# Designing a minibinder against a DUF4265 domain-containing protein

Our target is a DUF4265 domain-containing protein from unclassified Frigoribacterium.

Target sequence: MRSFFRRGKASSRQSFAGGPEPFATEPYVRVRVRLERDDGWPPAESEGLWAQERAGGTYLLANTPFFAFGLSHGDLVRGAPDEDGVIWFIQRVQRGGSLTVRIITTDPGDPMEDVVAEFEPYGVSGESMERPRLLALDLPPGSDLASAKALLAAGVVSGRWHVEESDISEEWAAL

Starting binder: SLSELYDKLEEVMKDLFAKSENGTFEIQIMQPGGDNPYIPKYSLILIGSDDEEFIELYVYSNDEDEFEKVVLEYIEELK

Predicted complex (target, then binder):
Amino acid sequence: MRSFFRRGKASSRQSFAGGPEPFATEPYVRVRVRLERDDGWPPAESEGLWAQERAGGTYLLANTPFFAFGLSHGDLVRGAPDEDGVIWFIQRVQRGGSLTVRIITTDPGDPMEDVVAEFEPYGVSGESMERPRLLALDLPPGSDLASAKALLAAGVVSGRWHVEESDISEEWAAL
Amino acid sequence: SLSELYDKLEEVMKDLFAKSENGTFEIQIMQPGGDNPYIPKYSLILIGSDDEEFIELYVYSNDEDEFEKVVLEYIEELK
């Protein structure tokens, strides 16, 4: 278990919103992605992603983004630190092969872990965020894309969830 | 439950920052997928500010009961 707590006067806060990740000395670091907010969405100005440092100012993404668009687990990205040491995303330099599809479920009585479990037979895993009941699905190479896409489509038809295709392939699009 | 934990955090953050004209806050409770031992299974990012003060809290744990216990302790400290 690790925690970090800071409290202070607003006048002393310069770039602390998304400041250096408190655990950057671990094998993993945080790479932050600036988000373009529109009418209150997404509910944050930036998103921190876990990553492993690679050569030449590049970082290998180790989680599936909830808000950052067009990025997937396993992607290699370029990043650079600001004056406070926060590593900011610049661009993807190489696809890792995973796809990212996100859903927001409509029924609060439908536990998110049960929803994710329905995709698991197809090689899909998911990260969840309690509000707004957001699931970020990782579809790595070898996933049963046809079955996963069919399940997603069925849920849209039945009103069970809304779908966003954040990072997809030509193969996915043709299905 | 993590949903109940979110509601308690929201209540506290509303008390701290929602009365201020410029008060804002953000609560993220996340469960990363997969079996990567270096990525925490339970994560909280709690940020709030107004014209007077700011709060920044990060909690990471691999155990739900530990996570809830620690977050509840911070909730009591914030009151």

Every structure and outcome here is a computational prediction, and none comes from an assay.

## The binder's first and third strands

In round 1, E26K with Q31E appears to impair binding in the model, so we keep the starting design as the current lead. Both sit on the binder's first strand. E26 rests against target A44, whereas lysine finds no lasting partner. E31 keeps the backbone hydrogen bond to target S128, but loses the side-chain one and brings negative charge near target E113. Repulsion is a plausible cost, though either substitution could be responsible.

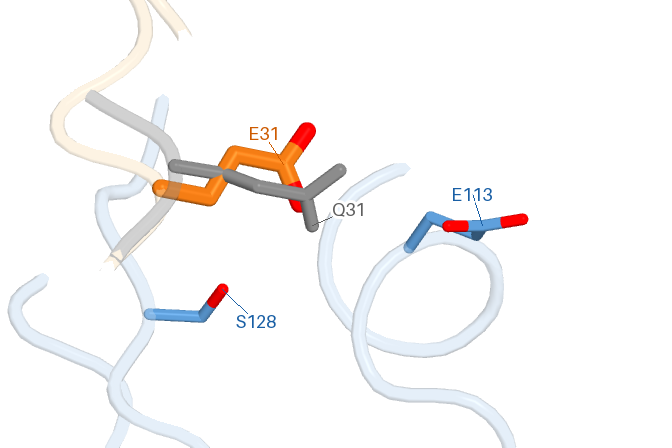
Q31E beside target E113 and S128, with the old side chain gray, the new one orange and target residues blue. Only one of the repeated predictions is pictured each time, with dashes for its possible hydrogen bonds; a bond that most other predictions lack is treated as absent in the text.

If we introduce F54P and E77H in round 2, the predicted verdict is impairment. On the binder's third strand, F54 lies against target R6, G8, K9 and R13. Proline gives up the arginines and reaches target F16, while binder E52 loses its backbone bond to target A10. H77, on the second helix, settles against target F5, but I suspect that cannot offset trading a broad aromatic ring for a residue ill suited to strands.

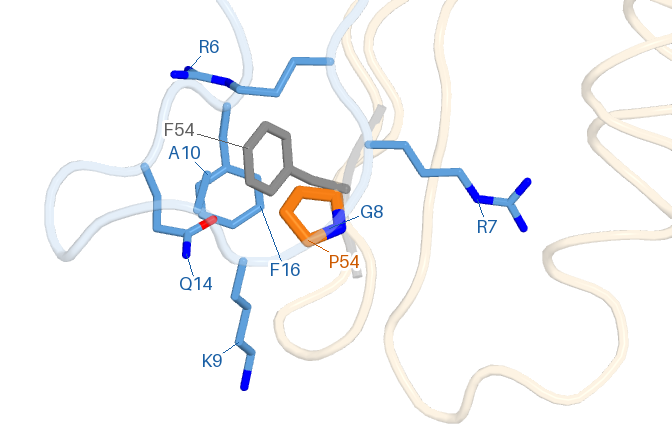
F54P with target R6, R7, G8, K9, A10, Q14 and F16.

Round 3 puts Q31E, L57F and E77Q on the binder, and predicted affinity falls far below the current lead's. E31 again sits near an acid, this time target E130. F57 meets target F5 as leucine did, Q77 loses a faint contact with it, and binder Y74 lets go of target S3. Charge repulsion and crowding by the new ring are both possible.

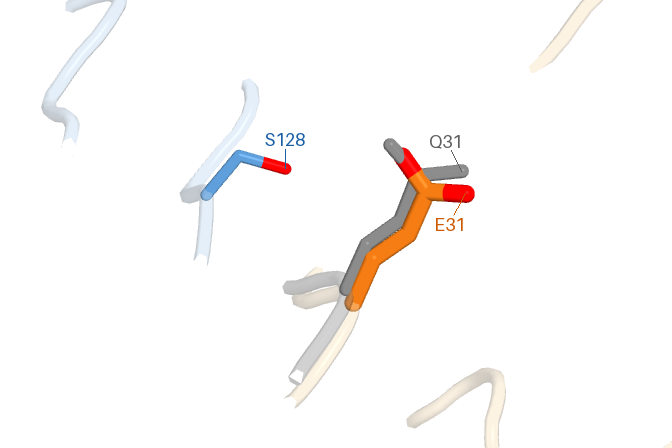
Q31E with target S128.

Under round 4's I29K and Q31N, the interaction is predicted to be strongly disfavoured. In the current lead, these positions pair through their backbones with target E130 and S128. The variant has no reliable placement on the target, so we can only guess that replacing the strand-friendly isoleucine, or shortening the glutamine, unsettles that pairing.

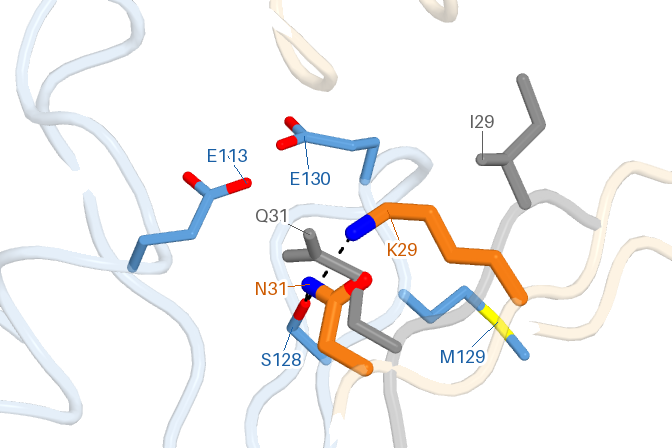
I29K and Q31N with target E113, S128, M129 and E130.

The round 5 binder, with E52D, E53I and Y74F, underperforms the current lead in the prediction. D52 preserves the loop's backbone bond to target A10. However, I53 gives up a salt bridge to target R7, and F74 lacks the hydroxyl that bonds to target S3. Those polar losses may explain the drop.

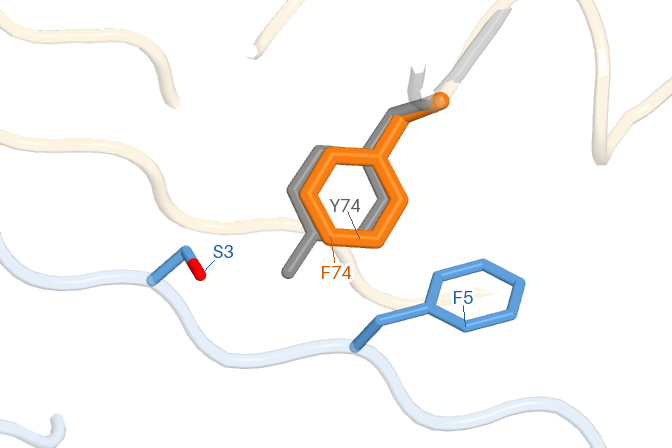
Y74F with target S3 and F5.

## The loop after the first strand, and its surroundings

In round 6, M30W with I39L appears to impair modelled binding severely. Binder M30 nestles against target F66 and M129; tryptophan keeps F66 but leaves M129 for W50 and E127. In the loop, I39 touches target Y28, W50 and A62, while leucine retains only W50. Other contacts shift too, suggesting that the pair disturbs a snug fit.

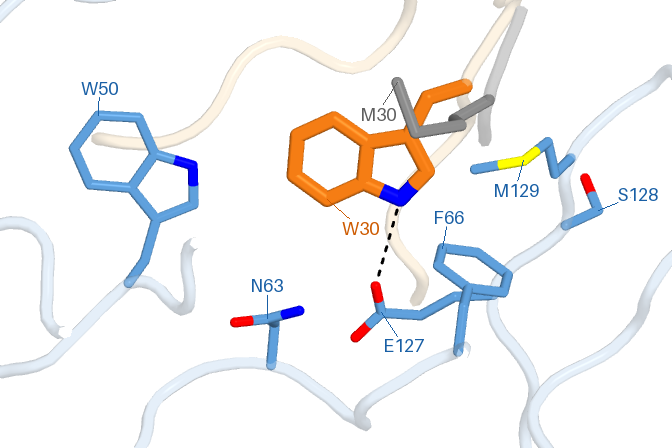
M30W with target W50, N63, F66, E127, S128 and M129.

If I29P, N36L and P40F go in for round 7, the computed verdict is severe impairment, with no dependable pose. Proline has no backbone NH to offer the strand pairing at target E130. Leucine cannot reproduce N36's side-chain hydrogen bonding at target Y28, and phenylalanine adds bulk where P40 meets target W50. Any of these could contribute.

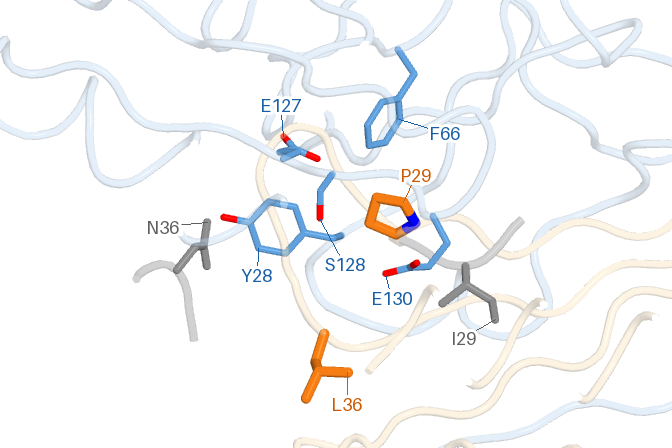
I29P and N36L, laid onto the earlier design's pose, with target Y28, F66, E127, S128 and E130.

Round 8 brings L2A, I39Y and S61V, and predicted affinity decreases sharply. Binder A2 still touches target E130, and V61 still touches target M1. Y39 keeps target W50 and hydrogen-bonds to the backbone of A62, but loses isoleucine's nonpolar contacts with Y28 and A62. Binder P40 also leaves that tryptophan, so a disturbed loop is my tentative reading.

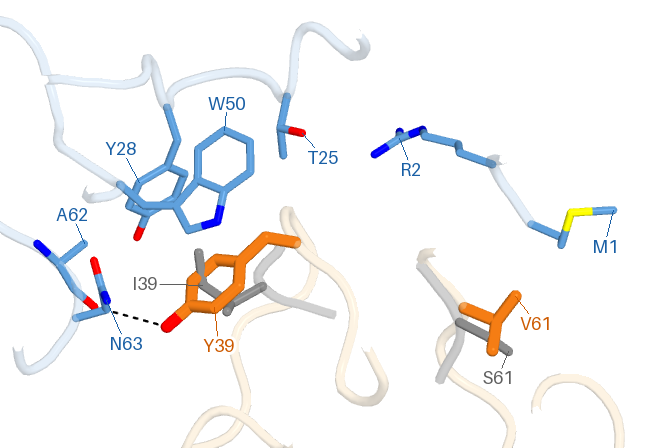
I39Y and S61V with target M1, R2, T25, Y28, W50, A62 and N63.

Under S49Q and L78F in round 9, the predicted interaction is essentially unaffected, and the current lead stays. Q49 gives the binder's second strand a hydrogen bond to target R13, while F78 takes over leucine's contact with target F5. Binder Q31 loses its side-chain bond to target S128, so that bond alone seems not to be decisive.

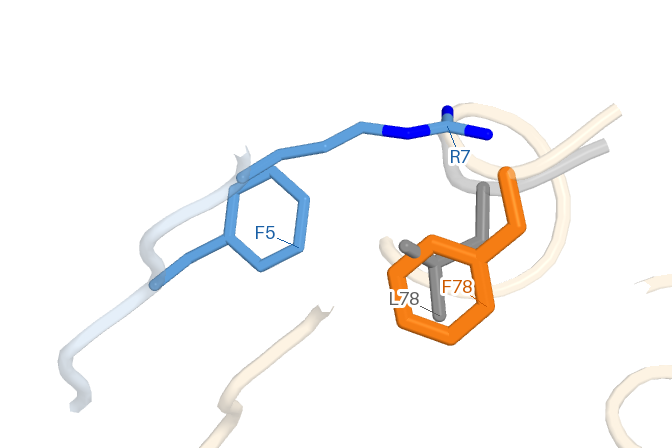
L78F with target F5 and R7.

The round 10 binder, with Q31R, G33F and I47D, is predicted to outbind the current lead, and we carry all three forward. G33 only grazes target G126 and E127. Phenylalanine spreads across a patch including target V116, L135 and L137, and its backbone bonds to G126. R31 maintains the pairing with target S128, and D47, where isoleucine had no steady partner, forms a salt bridge with target R13. Burying nonpolar surface and matching charges could both help.

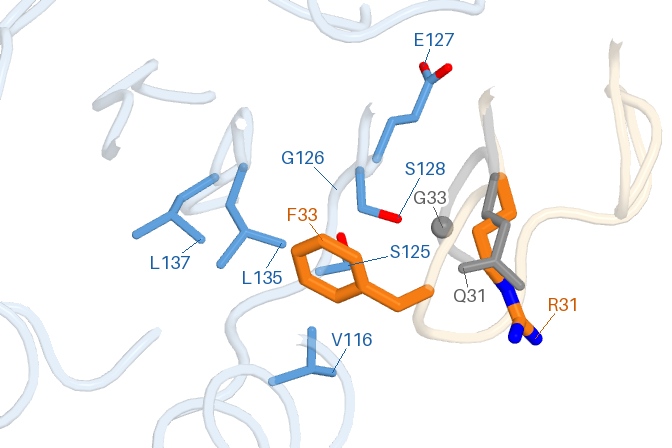
G33F and Q31R with target V116, S125, G126, E127, S128, L135 and L137.

In round 11, L2I, D7N and F33L appear to have no real effect on modelled binding, so we leave them behind. On the binder's first helix, I2 sits more firmly against target E130. N7 trades a salt bridge with target R131 for a hydrogen bond, while binder E10 picks up a bridge to that arginine. L33 still covers target V116 and L135, suggesting that an aromatic ring is not essential.

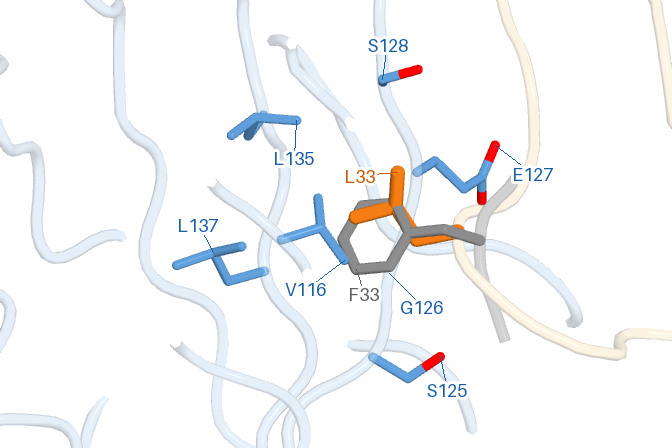
F33L with target V116, S125, G126, E127, S128, L135 and L137.

If we introduce R31K, N36K and P37M in round 12, the predicted verdict is little change, and the current lead holds. K31 forms a salt bridge with target E113. K36 leaves the backbone of target A62 for H73 and a bridge to D138, while M37, like proline, stays unengaged. The contacts don't explain why these additions bring no gain.

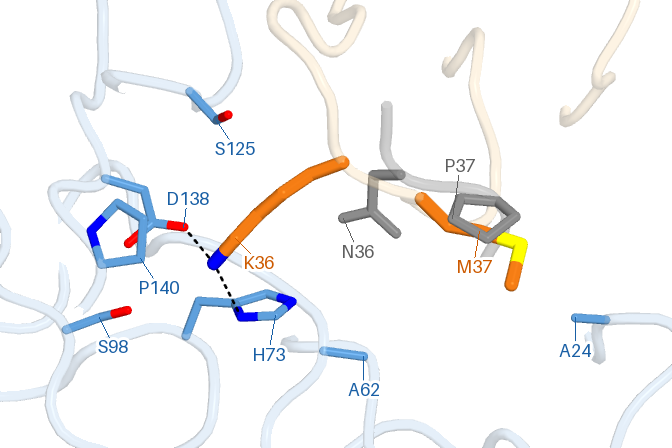
N36K and P37M with target A24, A62, H73, S98, S125, D138 and P140.

Round 13 places S3D, L16E and F33I on the binder, and computed affinity decreases. D3 turns a hydrogen bond with target R131 into a salt bridge, but sits near the like charge of target E130. E16 bridges to target R7, which leucine only brushed, while binder E53 loses its own bridge there. I33 keeps much of the nonpolar patch but misses target L137. The new charges may largely cancel their own benefits.

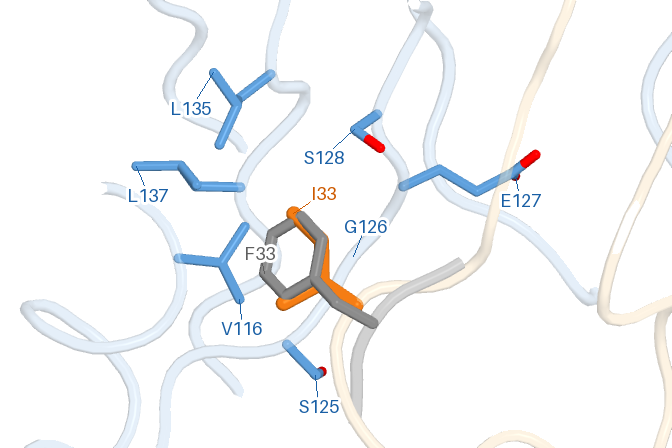
F33I with target V116, S125, G126, E127, S128, L135 and L137.

## Around the rim of the interface

Under T24K and P40D in round 14, the interaction is predicted to be favoured, and this variant becomes the current lead. At binder position 24, previously unengaged, lysine reaches target E45. D40 exchanges proline's contact with target F23 for a salt bridge to R2. Both supply the opposite charge to a target side chain, which plausibly outweighs the contacts lost at target W50.

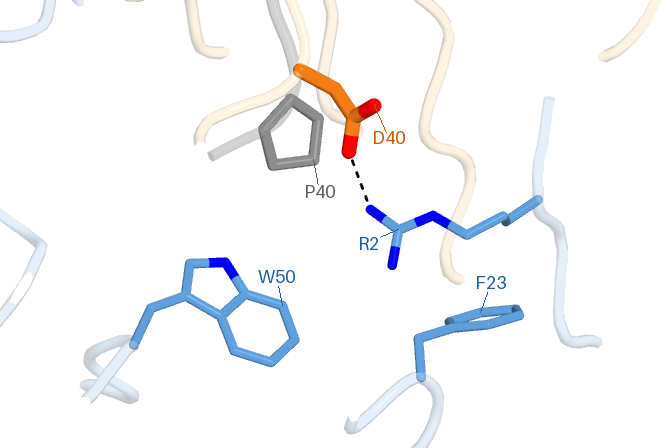
P40D with target R2, F23 and W50.

The round 15 binder, with I39E, E52D and E77D, is expected to underperform the current lead. I39 by now rests against target E127, and glutamate abandons that contact, perhaps because the charges repel. D52 keeps its backbone bond to target A10, while the shorter D77 no longer brushes target F5 and R7.

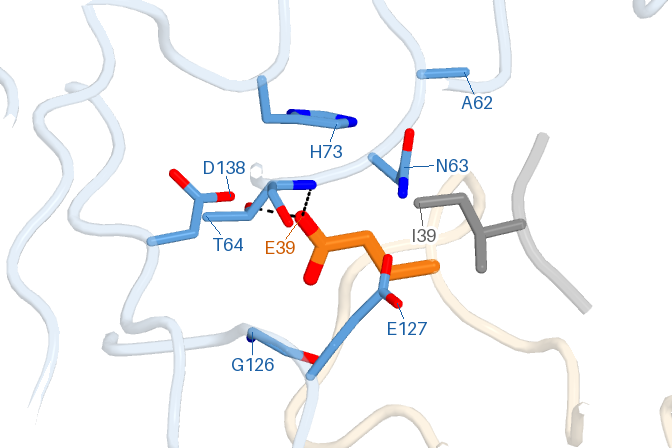
I39E, with the old binder laid onto the new pose, among target A62, N63, T64, H73, G126, E127 and D138.

In round 16, Q28E with P32Y appears to improve modelled binding, giving us a new current lead. E28 touches target M129 just as glutamine did. Y32 lies against target E127, which proline only skimmed, and the backbones of binder F33 and G34 now bond to target S125. Removing proline may let the strand's end settle, although we never test it alone.

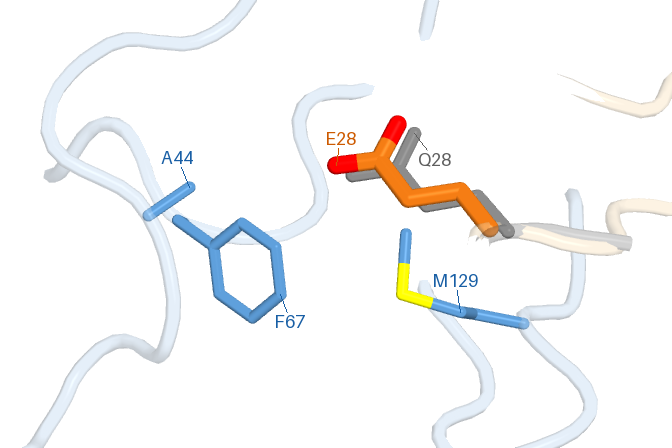
Q28E with target A44, F67 and M129.

## The strand ends at positions 32 and 60, and beyond

If Y32R and Y60W are introduced in round 17, the predicted verdict is impairment. R32 adds a salt bridge to target E127, yet binder F33 loses its backbone bond to target S125. On the third strand, W60 keeps the backbone pairing with target R2 but loses tyrosine's hydrogen bond to target E21. The new bridge seems insufficient compensation.

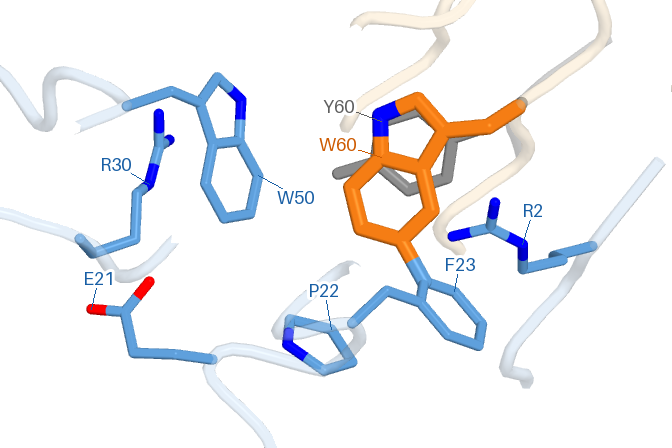
Y60W with target R2, E21, P22, F23, R30 and W50.

Round 18 puts I29F, E52V and Y60W on the binder, and predicted affinity decreases. F29 and V52 preserve their backbone bonds to target E130 and A10. W60 again loses the bond to target E21, and now its contact with target F23 too. That repetition points to the tyrosine's hydroxyl, without isolating it.

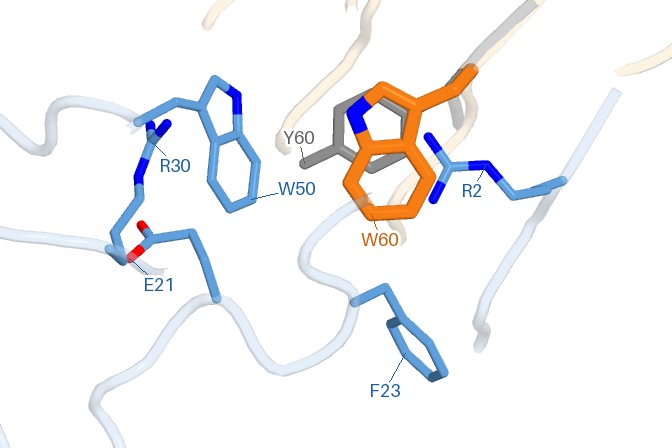
Y60W with target R2, E21, F23, R30 and W50.

## What this target wants

Our best design comes from round 16 and carries T24K, Q28E, Q31R, P32Y, G33F, P40D and I47D. It is predicted to bind far better than the start, with a confidently modelled interface.

Final binder: SLSELYDKLEEVMKDLFAKSENGKFEIEIMRYFGDNPYIDKYSLILDGSDDEEFIELYVYSNDEDEFEKVVLEYIEELK

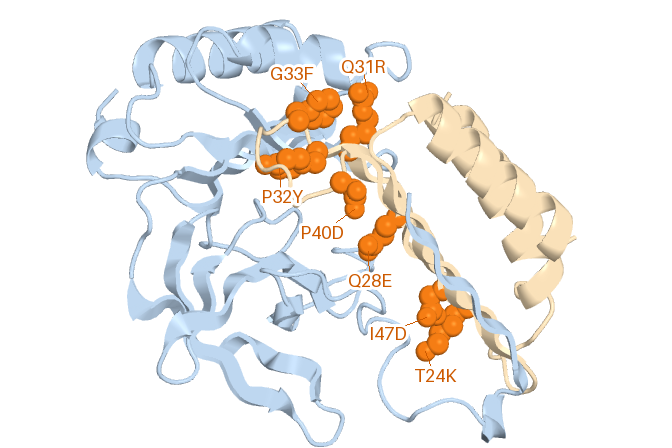
The final complex, with the target pale blue, the binder pale orange and side chains that differ from the start as orange spheres.

The predictions favor a binder that pairs backbones along two stretches. Binder positions 29, 31 and 33 meet target E130, S128 and G126, while positions 54, 56, 58 and 60 run along the target's N-terminal strand.

Around that framework, they favor a sizeable hydrophobic side chain at binder position 33, against target V116, and tyrosine at 32. They also favor keeping binder M30, I29, I39 and F54, along with Y60 and Y74, whose hydroxyls can bond to target E21 and S3.

The favored charges complement the target's: a base at binder position 31 for target E113, and acids at 40, 47, 53 and 56 for target R2, R13, R7 and R6. Extra salt bridges alone do not guarantee a predicted gain.

Finally, the predictions argue against acids at binder positions 31 and 39, proline at 29 or 54, and tryptophan at 30 or 60. Because every round combines substitutions, each of these preferences remains an inference.